The target was a PemK/MazF family toxin from a type II toxin-antitoxin system of Treponema primitia. Its binding site spanned several strands and the neighbouring loops and helices, and presented both nonpolar and charged side chains.

Target sequence: MKPFDIFVAYISWKTGGKRRPVLMISTGDNNGPTASAAYGFGITTQYANKSETIKAKYYKIVDWKLAGLEKQSYVDTVRLLKLPPDVVSKAKPIGKLTQEDIEFLIAFLEK

The binder was a 69-residue miniprotein that met this site with two helices and the acidic loop between them.

Starting sequence: MDARFTRAQALLALRILRRAFRRYRAAIAAGEEADDVDDDDSPEEIYEIFEYLLSFLASRLGLDFDEIF

A model of the two together, with the target as the first chain:
């Protein structure tokens, strides 16, 4: 699992959970290949029904097909997710962001 | 050296996380809420995660803490 890979993981809340794509940004302590959690942003298709404040924080993926996604998708940059090691071990890789989308995401966040 | 992260990848991750943290702090200060039904983590817990990752990546890259924050 490498930075900017996209994988499907089960994301739990106190009242439930769902499987959703996650853009991996970093691991934690890397003392060994199985040592740490992953940290990343959720990916969602739910854009049109969001407030303008929320939409301003969603990065629109340009090459979503090449990234392994099935429809127009957005990186939710509002909230950083921590995925525990057992969730990471069960995650299913589906792709990775293209280089262009990585560069656009950085520009999106740096303005 | 960690084979999972090149120096270039670590620098990109650091740039992303630094800006994401700044934007998150601004959103909390403005009273904005996430619309993702994910409300298990307090802002303090999320701040701790950002600070941990930024310190971790800075250390791996050999950067001064003051250079990233």
């Amino acid at each position: 699992m490498k930075p900017f890979d996209i994988f499907v993981a089960y994301i739990s809340w106190k009242t439930g959970g769902k499987r959703r794509p996650v853009l991996m940004i970093s691991t934690g302590d890397n003392n060994g290949p199985t040592a740490s959690a992953a940290y990343g942003f959720g990916i969602t298709t739910q854009y049109a029904n969001k407030s303008e404040t929320i939409k301003a924080k969603y990065y629109k993926i340009v090459d979503w097909k090449l990234a392994g996604l099935e429809k127009q998708s957005y990186v939710d940059t509002v909230r950083l997710l921590k995925l525990p090691p057992d969730v990471v071990s069960k995650a299913k890789p589906i792709g990775k962001l293209t280089q262009e989308d990585i560069e656009f995401l950085i520009a999106f966040l740096e303005k | 050296m960690d084979a999972r992260f090149t120096r270039a990848q670590a620098l990109l991750a650091l740039r992303i996380l630094r800006r994401a943290f700044r934007r998150y702090r601004a959103a909390i200060a403005a009273g904005e809420e996430a619309d993702d039904v994910d409300d298990d983590d307090s802002p303090e817990e999320i701040y701790e995660i950002f600070e941990y990752l930024l310190s971790f990546l800075a250390s791996r890259l050999g950067l001064d803490f003051d250079e990233i924050f």

All structures and effects reported here were computed, not measured. Each mutant was made from, and compared with, the best design at that point, called the parent.

## Mutant 1: D36K

Given D36K, binding was expected to be greatly diminished. Binder loop residue D36 lay near the like-charged target D76, so lysine looked complementary, but the mutant could not be placed reliably. A positive charge may have been unwelcome beside target K18, R20 and R79. The parent was kept.

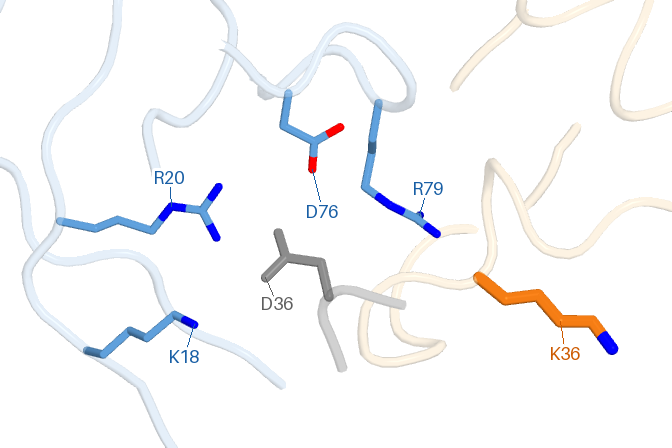
D36K laid onto the parent's pose near target K18, R20, D76 and R79, with the old side chain gray, the new one orange and target residues blue. Dashes in these pictures mark polar contacts in a single prediction; a bond that most other predictions lack is treated as absent in the text.

## Mutant 2: A34L

A34L amounted to a predicted upgrade to binding. In the binder loop, alanine had only grazed target I54, V78 and R79, whereas leucine rested against V78, probably burying more nonpolar surface. Binder Y24 also reached V78 and binder D35 gained a hydrogen bond to target Y58, although some contacts elsewhere were lost. This mutant became the parent.

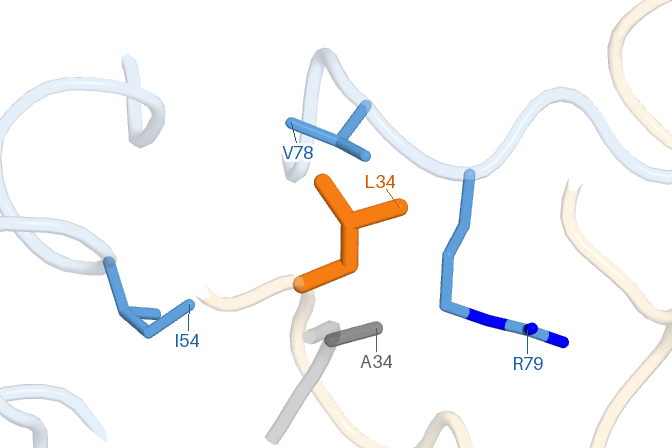
A34L with target I54, V78 and R79.

## Mutant 3: A20Y, D39L, D41K

Between the A20Y, D39L, D41K mutant and the parent, the predicted advantage lay heavily with the parent. Binder A20, in the first helix, had sat just short of target F41, T77 and L109, and the two loop aspartates made only marginal contacts. No dependable complex emerged. Crowding by tyrosine and loss of negative charge were both plausible causes.

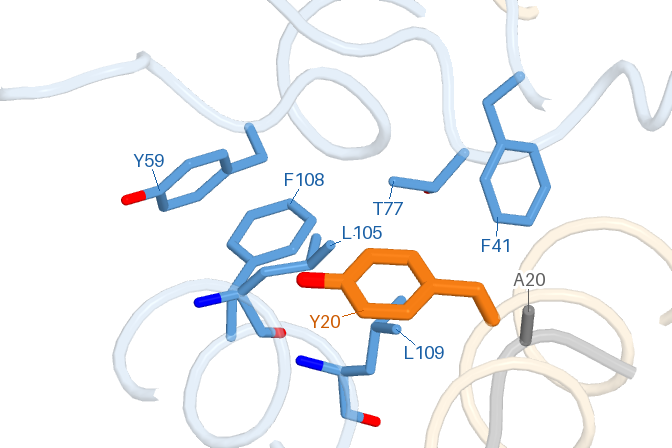
A20Y laid onto the parent's pose, with target F41, T77, F108 and L109.

## Mutant 4: I49T

In the I49T mutant, modelled recognition of the target was about equal to the parent's. Threonine preserved this second-helix position's contacts with target Y39 and L80, suggesting that a smaller branched side chain sufficed. The replacement was not carried forward.

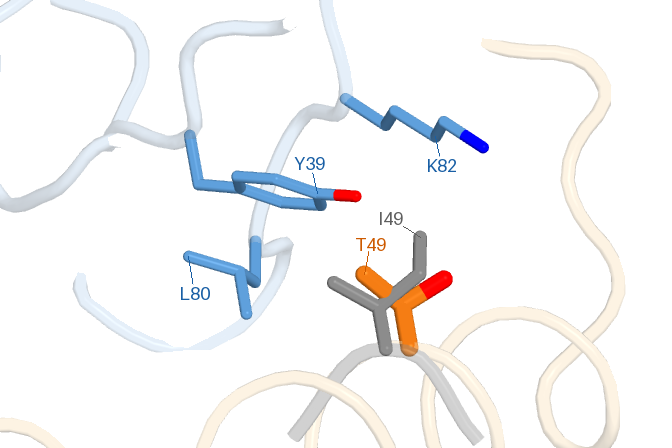
I49T with target Y39, L80 and K82.

## Mutant 5: R19Y, D36T, D39L, F50L

Together, R19Y, D36T, D39L and F50L were expected to lower affinity sharply. Binder R19 had lain against target L109 and E110, and binder F50 against target L80, while the aspartates were peripheral. The mutant's position was too uncertain for contacts to explain the loss, though like mutant 3 it carried D39L and lacked two loop acids. It was discarded.

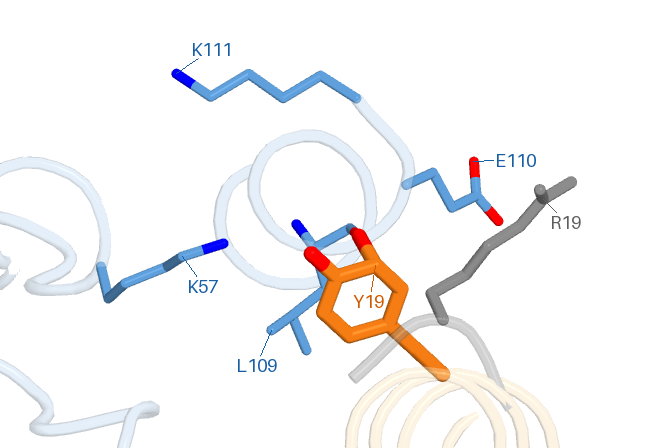
R19Y with target K57, L109, E110 and K111.

## Mutant 6: D36Q

Once D36Q was made, the binder was predicted to grip the target about as tightly as the parent, which was retained. Glutamine, like aspartate, only brushed target R79. This suggested that D36K had suffered from the added lysine more than from the missing acid.

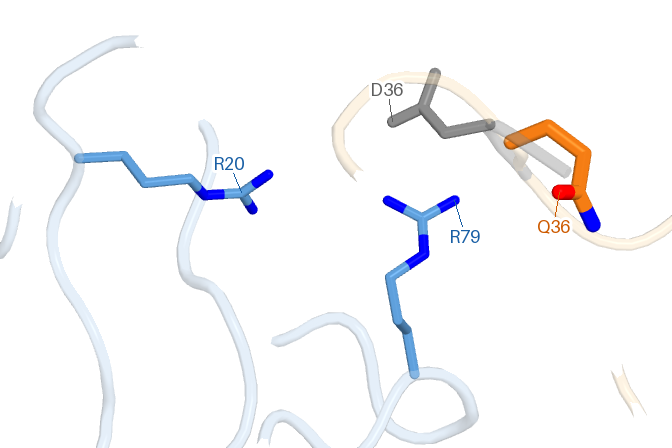
D36Q with target R20 and R79.

## Mutant 7: A13N, I16V, L17I

With A13N, I16V and L17I, expected binding was much weaker. In the parent's first helix, A13 met target I25, I16 met target F4, I106 and L109, and L17 met target I25 and L80. No trustworthy arrangement was found for the mutant. A polar asparagine or a shorter valine may have suited this nonpolar patch poorly, but neither was tested alone. The parent stood.

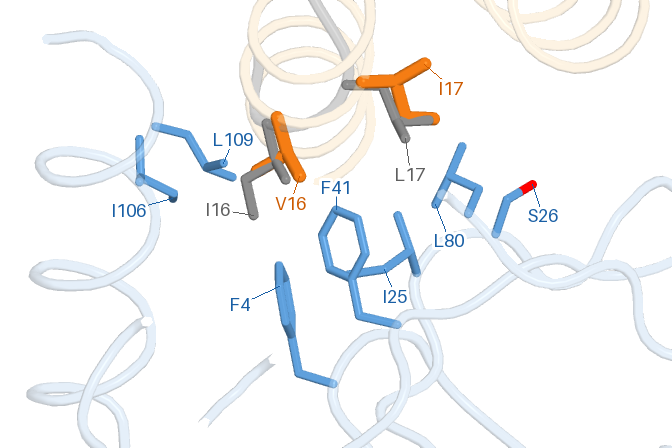
I16V and L17I with target F4, I25, F41, L80, I106 and L109.

## Mutant 8: L34V, Y52F, F56A, L57V

The combination of L34V, Y52F, F56A and L57V was a large computed downgrade. Binder V34 fell short of target V78, binder F52 lacked the hydroxyl that had bonded to the target D29 backbone, and binder A56 gave up packing against target G28 and D29. Binder position 57 remained marginal. These losses probably outweighed new contacts elsewhere, and the mutant was dropped.

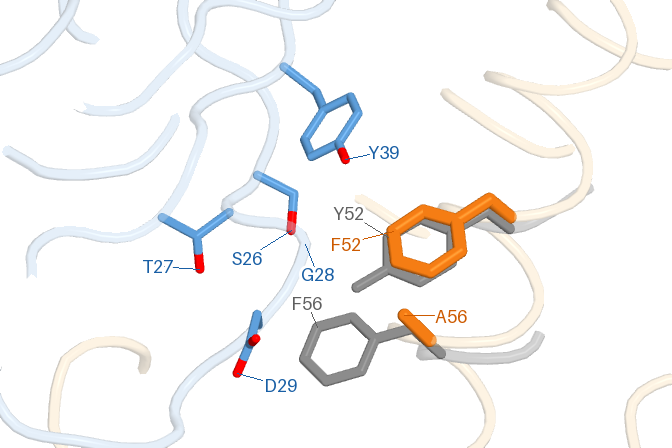
Y52F and F56A with target G28, D29 and Y39.

## Mutant 9: V37S, D40P, D41M

V37S, D40P and D41M against the parent gave a tie in predicted binding. Binder S37 added a hydrogen bond to target K50, binder P40 made no lasting contact, and binder M41 skimmed target L80 and L81. The extra bond brought no evident net benefit, and the parent was unchanged.

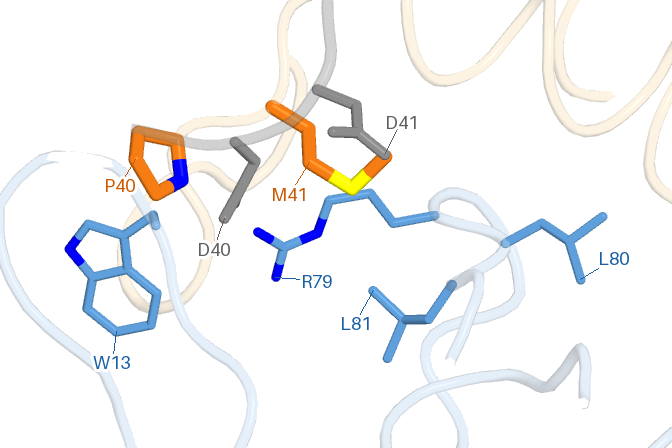
D40P and D41M with target W13, R79, L80 and L81.

## Mutant 10: R19D, Y24F, D41M

In the R19D, Y24F, D41M mutant, predicted recognition improved over the parent. Binder D19 stayed against target L109 and E110, despite sharing the latter's charge, and binder F24 stayed against target V78. Binder M41 engaged target L81, while binder I16 and A20 settled onto target F41. Added nonpolar contact may have helped, but no single replacement could be credited, and D41M had also appeared in the preceding tie. All three were carried forward.

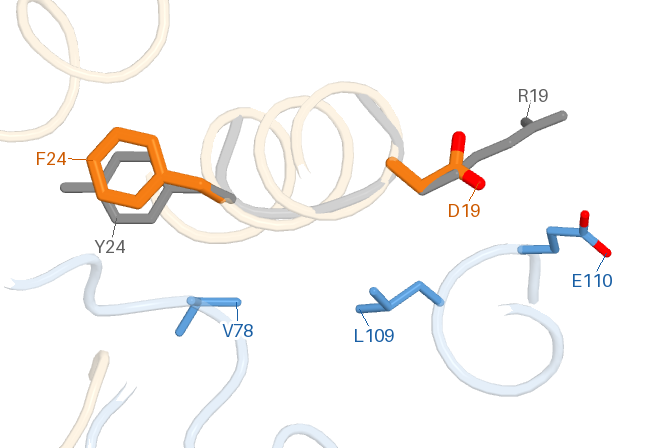
R19D and Y24F with target V78, L109 and E110.

## Mutant 11: D40P, Y52E, F56Y

D40P, Y52E and F56Y were expected to leave affinity essentially intact. Binder P40 kept contact with target W13 but lost a hydrogen bond to the target K14 backbone. Binder E52 traded contacts with target G28, D29 and T34 for a hydrogen bond to target Y39 and a salt bridge to target K82. Binder Y56 sat much as phenylalanine had. Gains and losses apparently balanced, and the parent was kept.

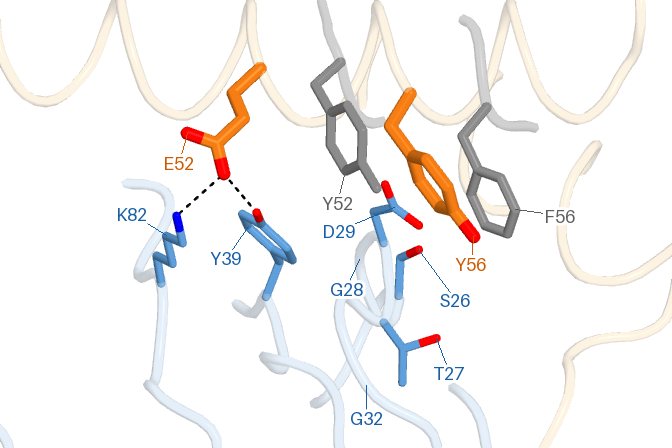
Y52E and F56Y with target G28, D29, Y39 and K82.

## Mutant 12: D35T

After D35T, the binder's modelled grip was about as tight as the parent's. This loop position lost a salt bridge to target K50 and a hydrogen bond to target Y58, but also escaped the like charge of target D76, which may have compensated. The replacement was not adopted.

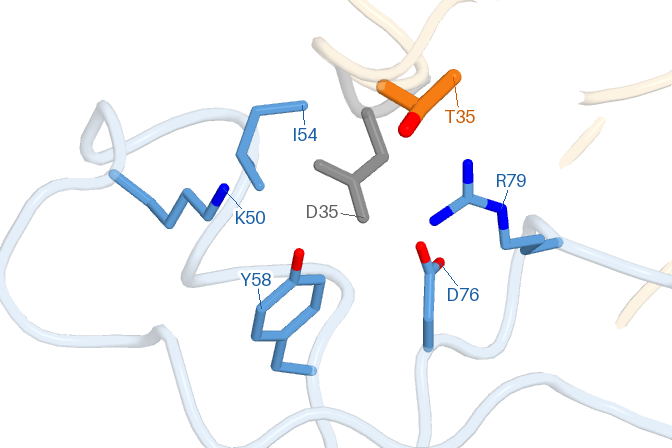
D35T with target K50, I54, Y58 and D76.

## Mutant 13: R15I, L34F, D39E, F56Y

Given R15I, L34F, D39E and F56Y, expected binding was practically unaltered. Binder I15 lost the arginine's contact with target I106 and salt bridge to target E110, while binder F34 still covered target V78. Binder E39 kept the salt bridge to target R79 and reached target W13, and binder Y56 bonded to the target G28 backbone. These additions may have offset the loss, and the parent remained.

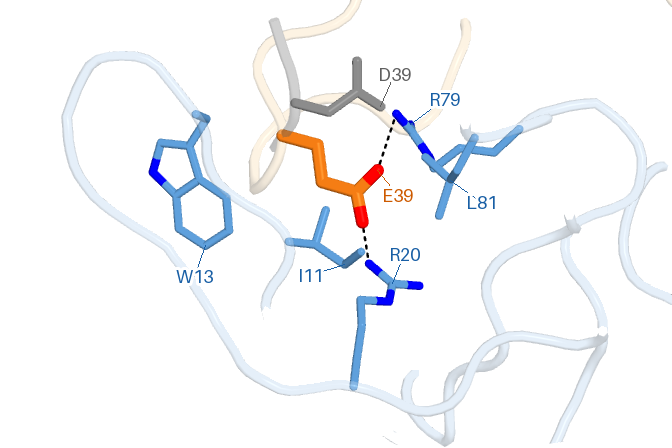
D39E with target W13, R20 and R79.

## Mutant 14: R4I, F5D, Q9I, F56A

R4I, F5D, Q9I and F56A made a predicted downgrade to binding. Near the binder's N terminus, I4 made no stable contact and D5 lost the ring's contacts with target P3 and S26. Binder I9 added target F4, but binder A56 no longer reached target G28 and D29. Removal of two aromatic side chains was the likely cost, and the mutant was set aside.

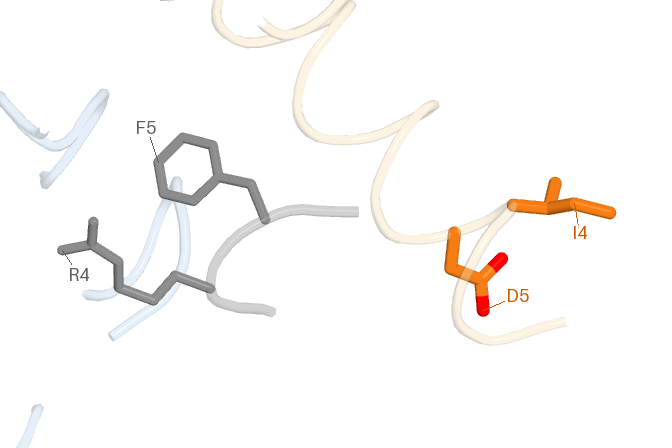
R4I and F5D, with the old binder laid onto the new pose and no target residue near enough to draw.

## Mutant 15: R15H, D39Q, L53V

The R15H, D39Q, L53V mutant drew level with the parent in computed binding. Binder H15 held target E110 through a hydrogen bond instead of a salt bridge, and binder Q39 lost the salt bridge to target R79. Binder V53 touched target L80 as well as Y39. Neither salt bridge seemed indispensable here, and the parent was retained.

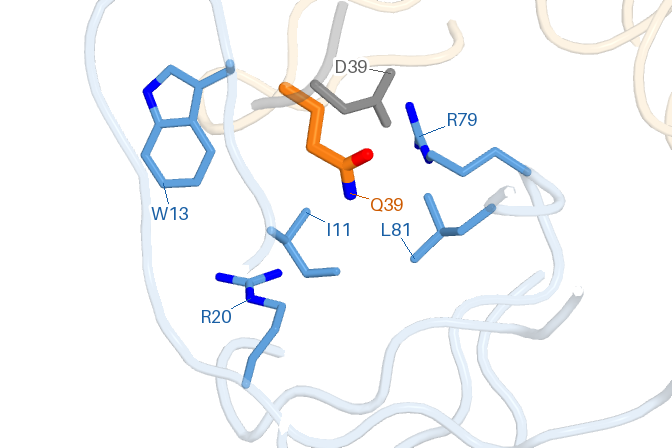
D39Q with target W13, R20 and R79.

## Mutant 16: L17I, L53A, F56Y

With L17I, L53A and F56Y, modelled recognition was better than in the parent. Binder I17 still met target I25 and L80, and binder A53 still met target Y39. Binder Y56 hydrogen-bonded to the side chain and backbone of target D29, which gained a salt bridge from binder R60 but lost its bond to binder Y52. F56Y had featured in two ties, so any benefit from it probably depended on the accompanying replacements. This mutant became the parent.

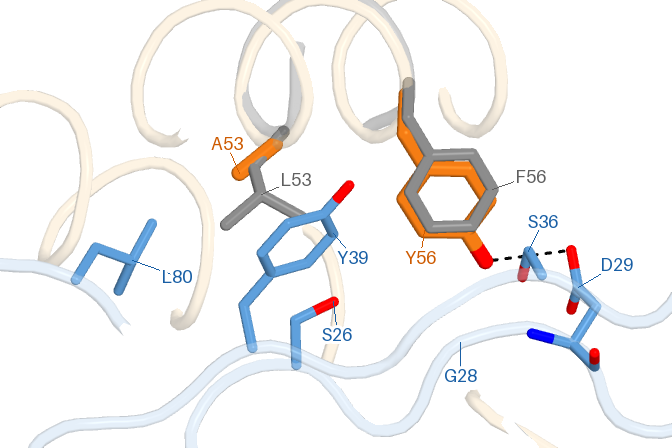
F56Y and L53A, with the old binder laid onto the new pose, beside target G28, D29, S36 and Y39.

## Mutant 17: R4N, F5M, D38E, D40P

R4N, F5M, D38E and D40P were expected to raise affinity. Binder R4 had lacked a stable partner, whereas N4 lay against target D29 and bonded to the target N30 backbone. Binder M5 preserved contact with target P3 and S26, and binder position 40 stayed free. Binder D38 had scarcely reached target K18, but the longer E38 contacted target Q46, hydrogen-bonded to T44 and formed a salt bridge with K50. The new polar contacts plausibly explained the gain, though no replacement was isolated. All four were kept.

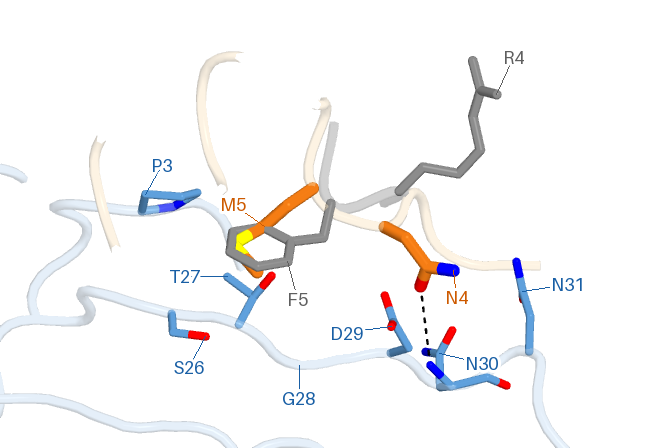
F5M and R4N with target P3, S26, D29 and N30.

## Mutant 18: V37S

Once V37S was made, the predicted grip on the target roughly matched the parent's. Unlike valine, serine hydrogen-bonded to target K50, as in mutant 9. However, binder L34 and D36 lost packing as binder E33 and D35 gained contacts, suggesting that the loop had merely rearranged. The parent was kept.

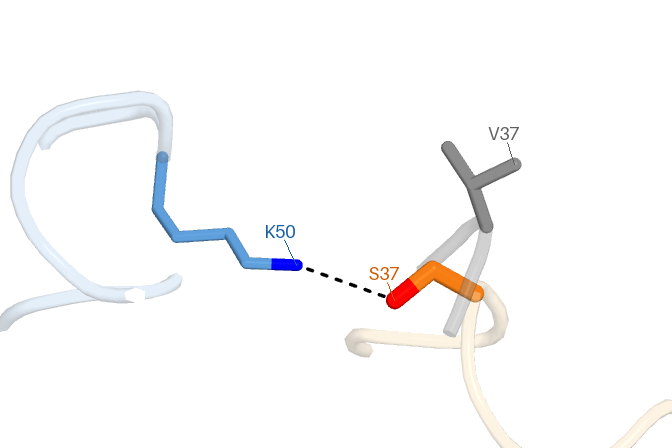
V37S with target K50.

## Final design and target preferences

Mutant 17 was the best design overall, with predicted binding far better than at the start. It carried R4N, F5M, L17I, R19D, Y24F, A34L, D38E, D40P, D41M, L53A and F56Y.

Final sequence: MDANMTRAQALLALRIIRDAFRRFRAAIAAGEELDDVEDPMSPEEIYEIFEYALSYLASRLGLDFDEIF

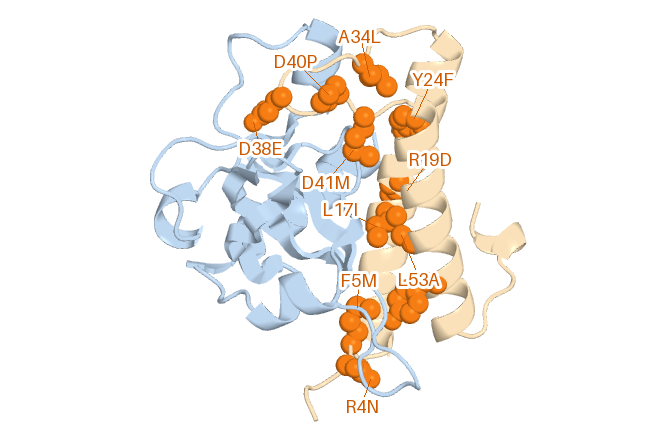
The final complex, with the target pale blue, the binder pale orange and side chains that differ from the start as orange spheres.

The predictions favored a nonpolar face on the binder's first helix, with L12, I16 and I17 and the small A13 and A20 covering target F4, I25, F41, L80, I106 and L109. Alongside it, binder R22 and R23 bonded to the backbone near the target's C terminus. In the second helix, positions 49, 50 and 53 covered target Y39 and L80, with smaller side chains tolerated at 49 and 53. Sizeable nonpolar residues suited binder position 34 (leucine or phenylalanine, against target V78) and position 5 (phenylalanine or methionine, against target P3).

Around this core, the predictions favored polar partners for target D29 and N30, supplied by binder N4, Y56 and R60. They also favored an acidic binder loop, with D36, E38 and D39 facing target K50, R20 and R79, although individual acids could be spared. Lysine at binder position 36 was strongly disfavored. On the less direct evidence of combined replacements, the predictions also argued against bulk at binder position 20, a polar residue at 13, shortened side chains at 5, 16, 34 or 56, and leucine at 39 together with the loss of another loop acid.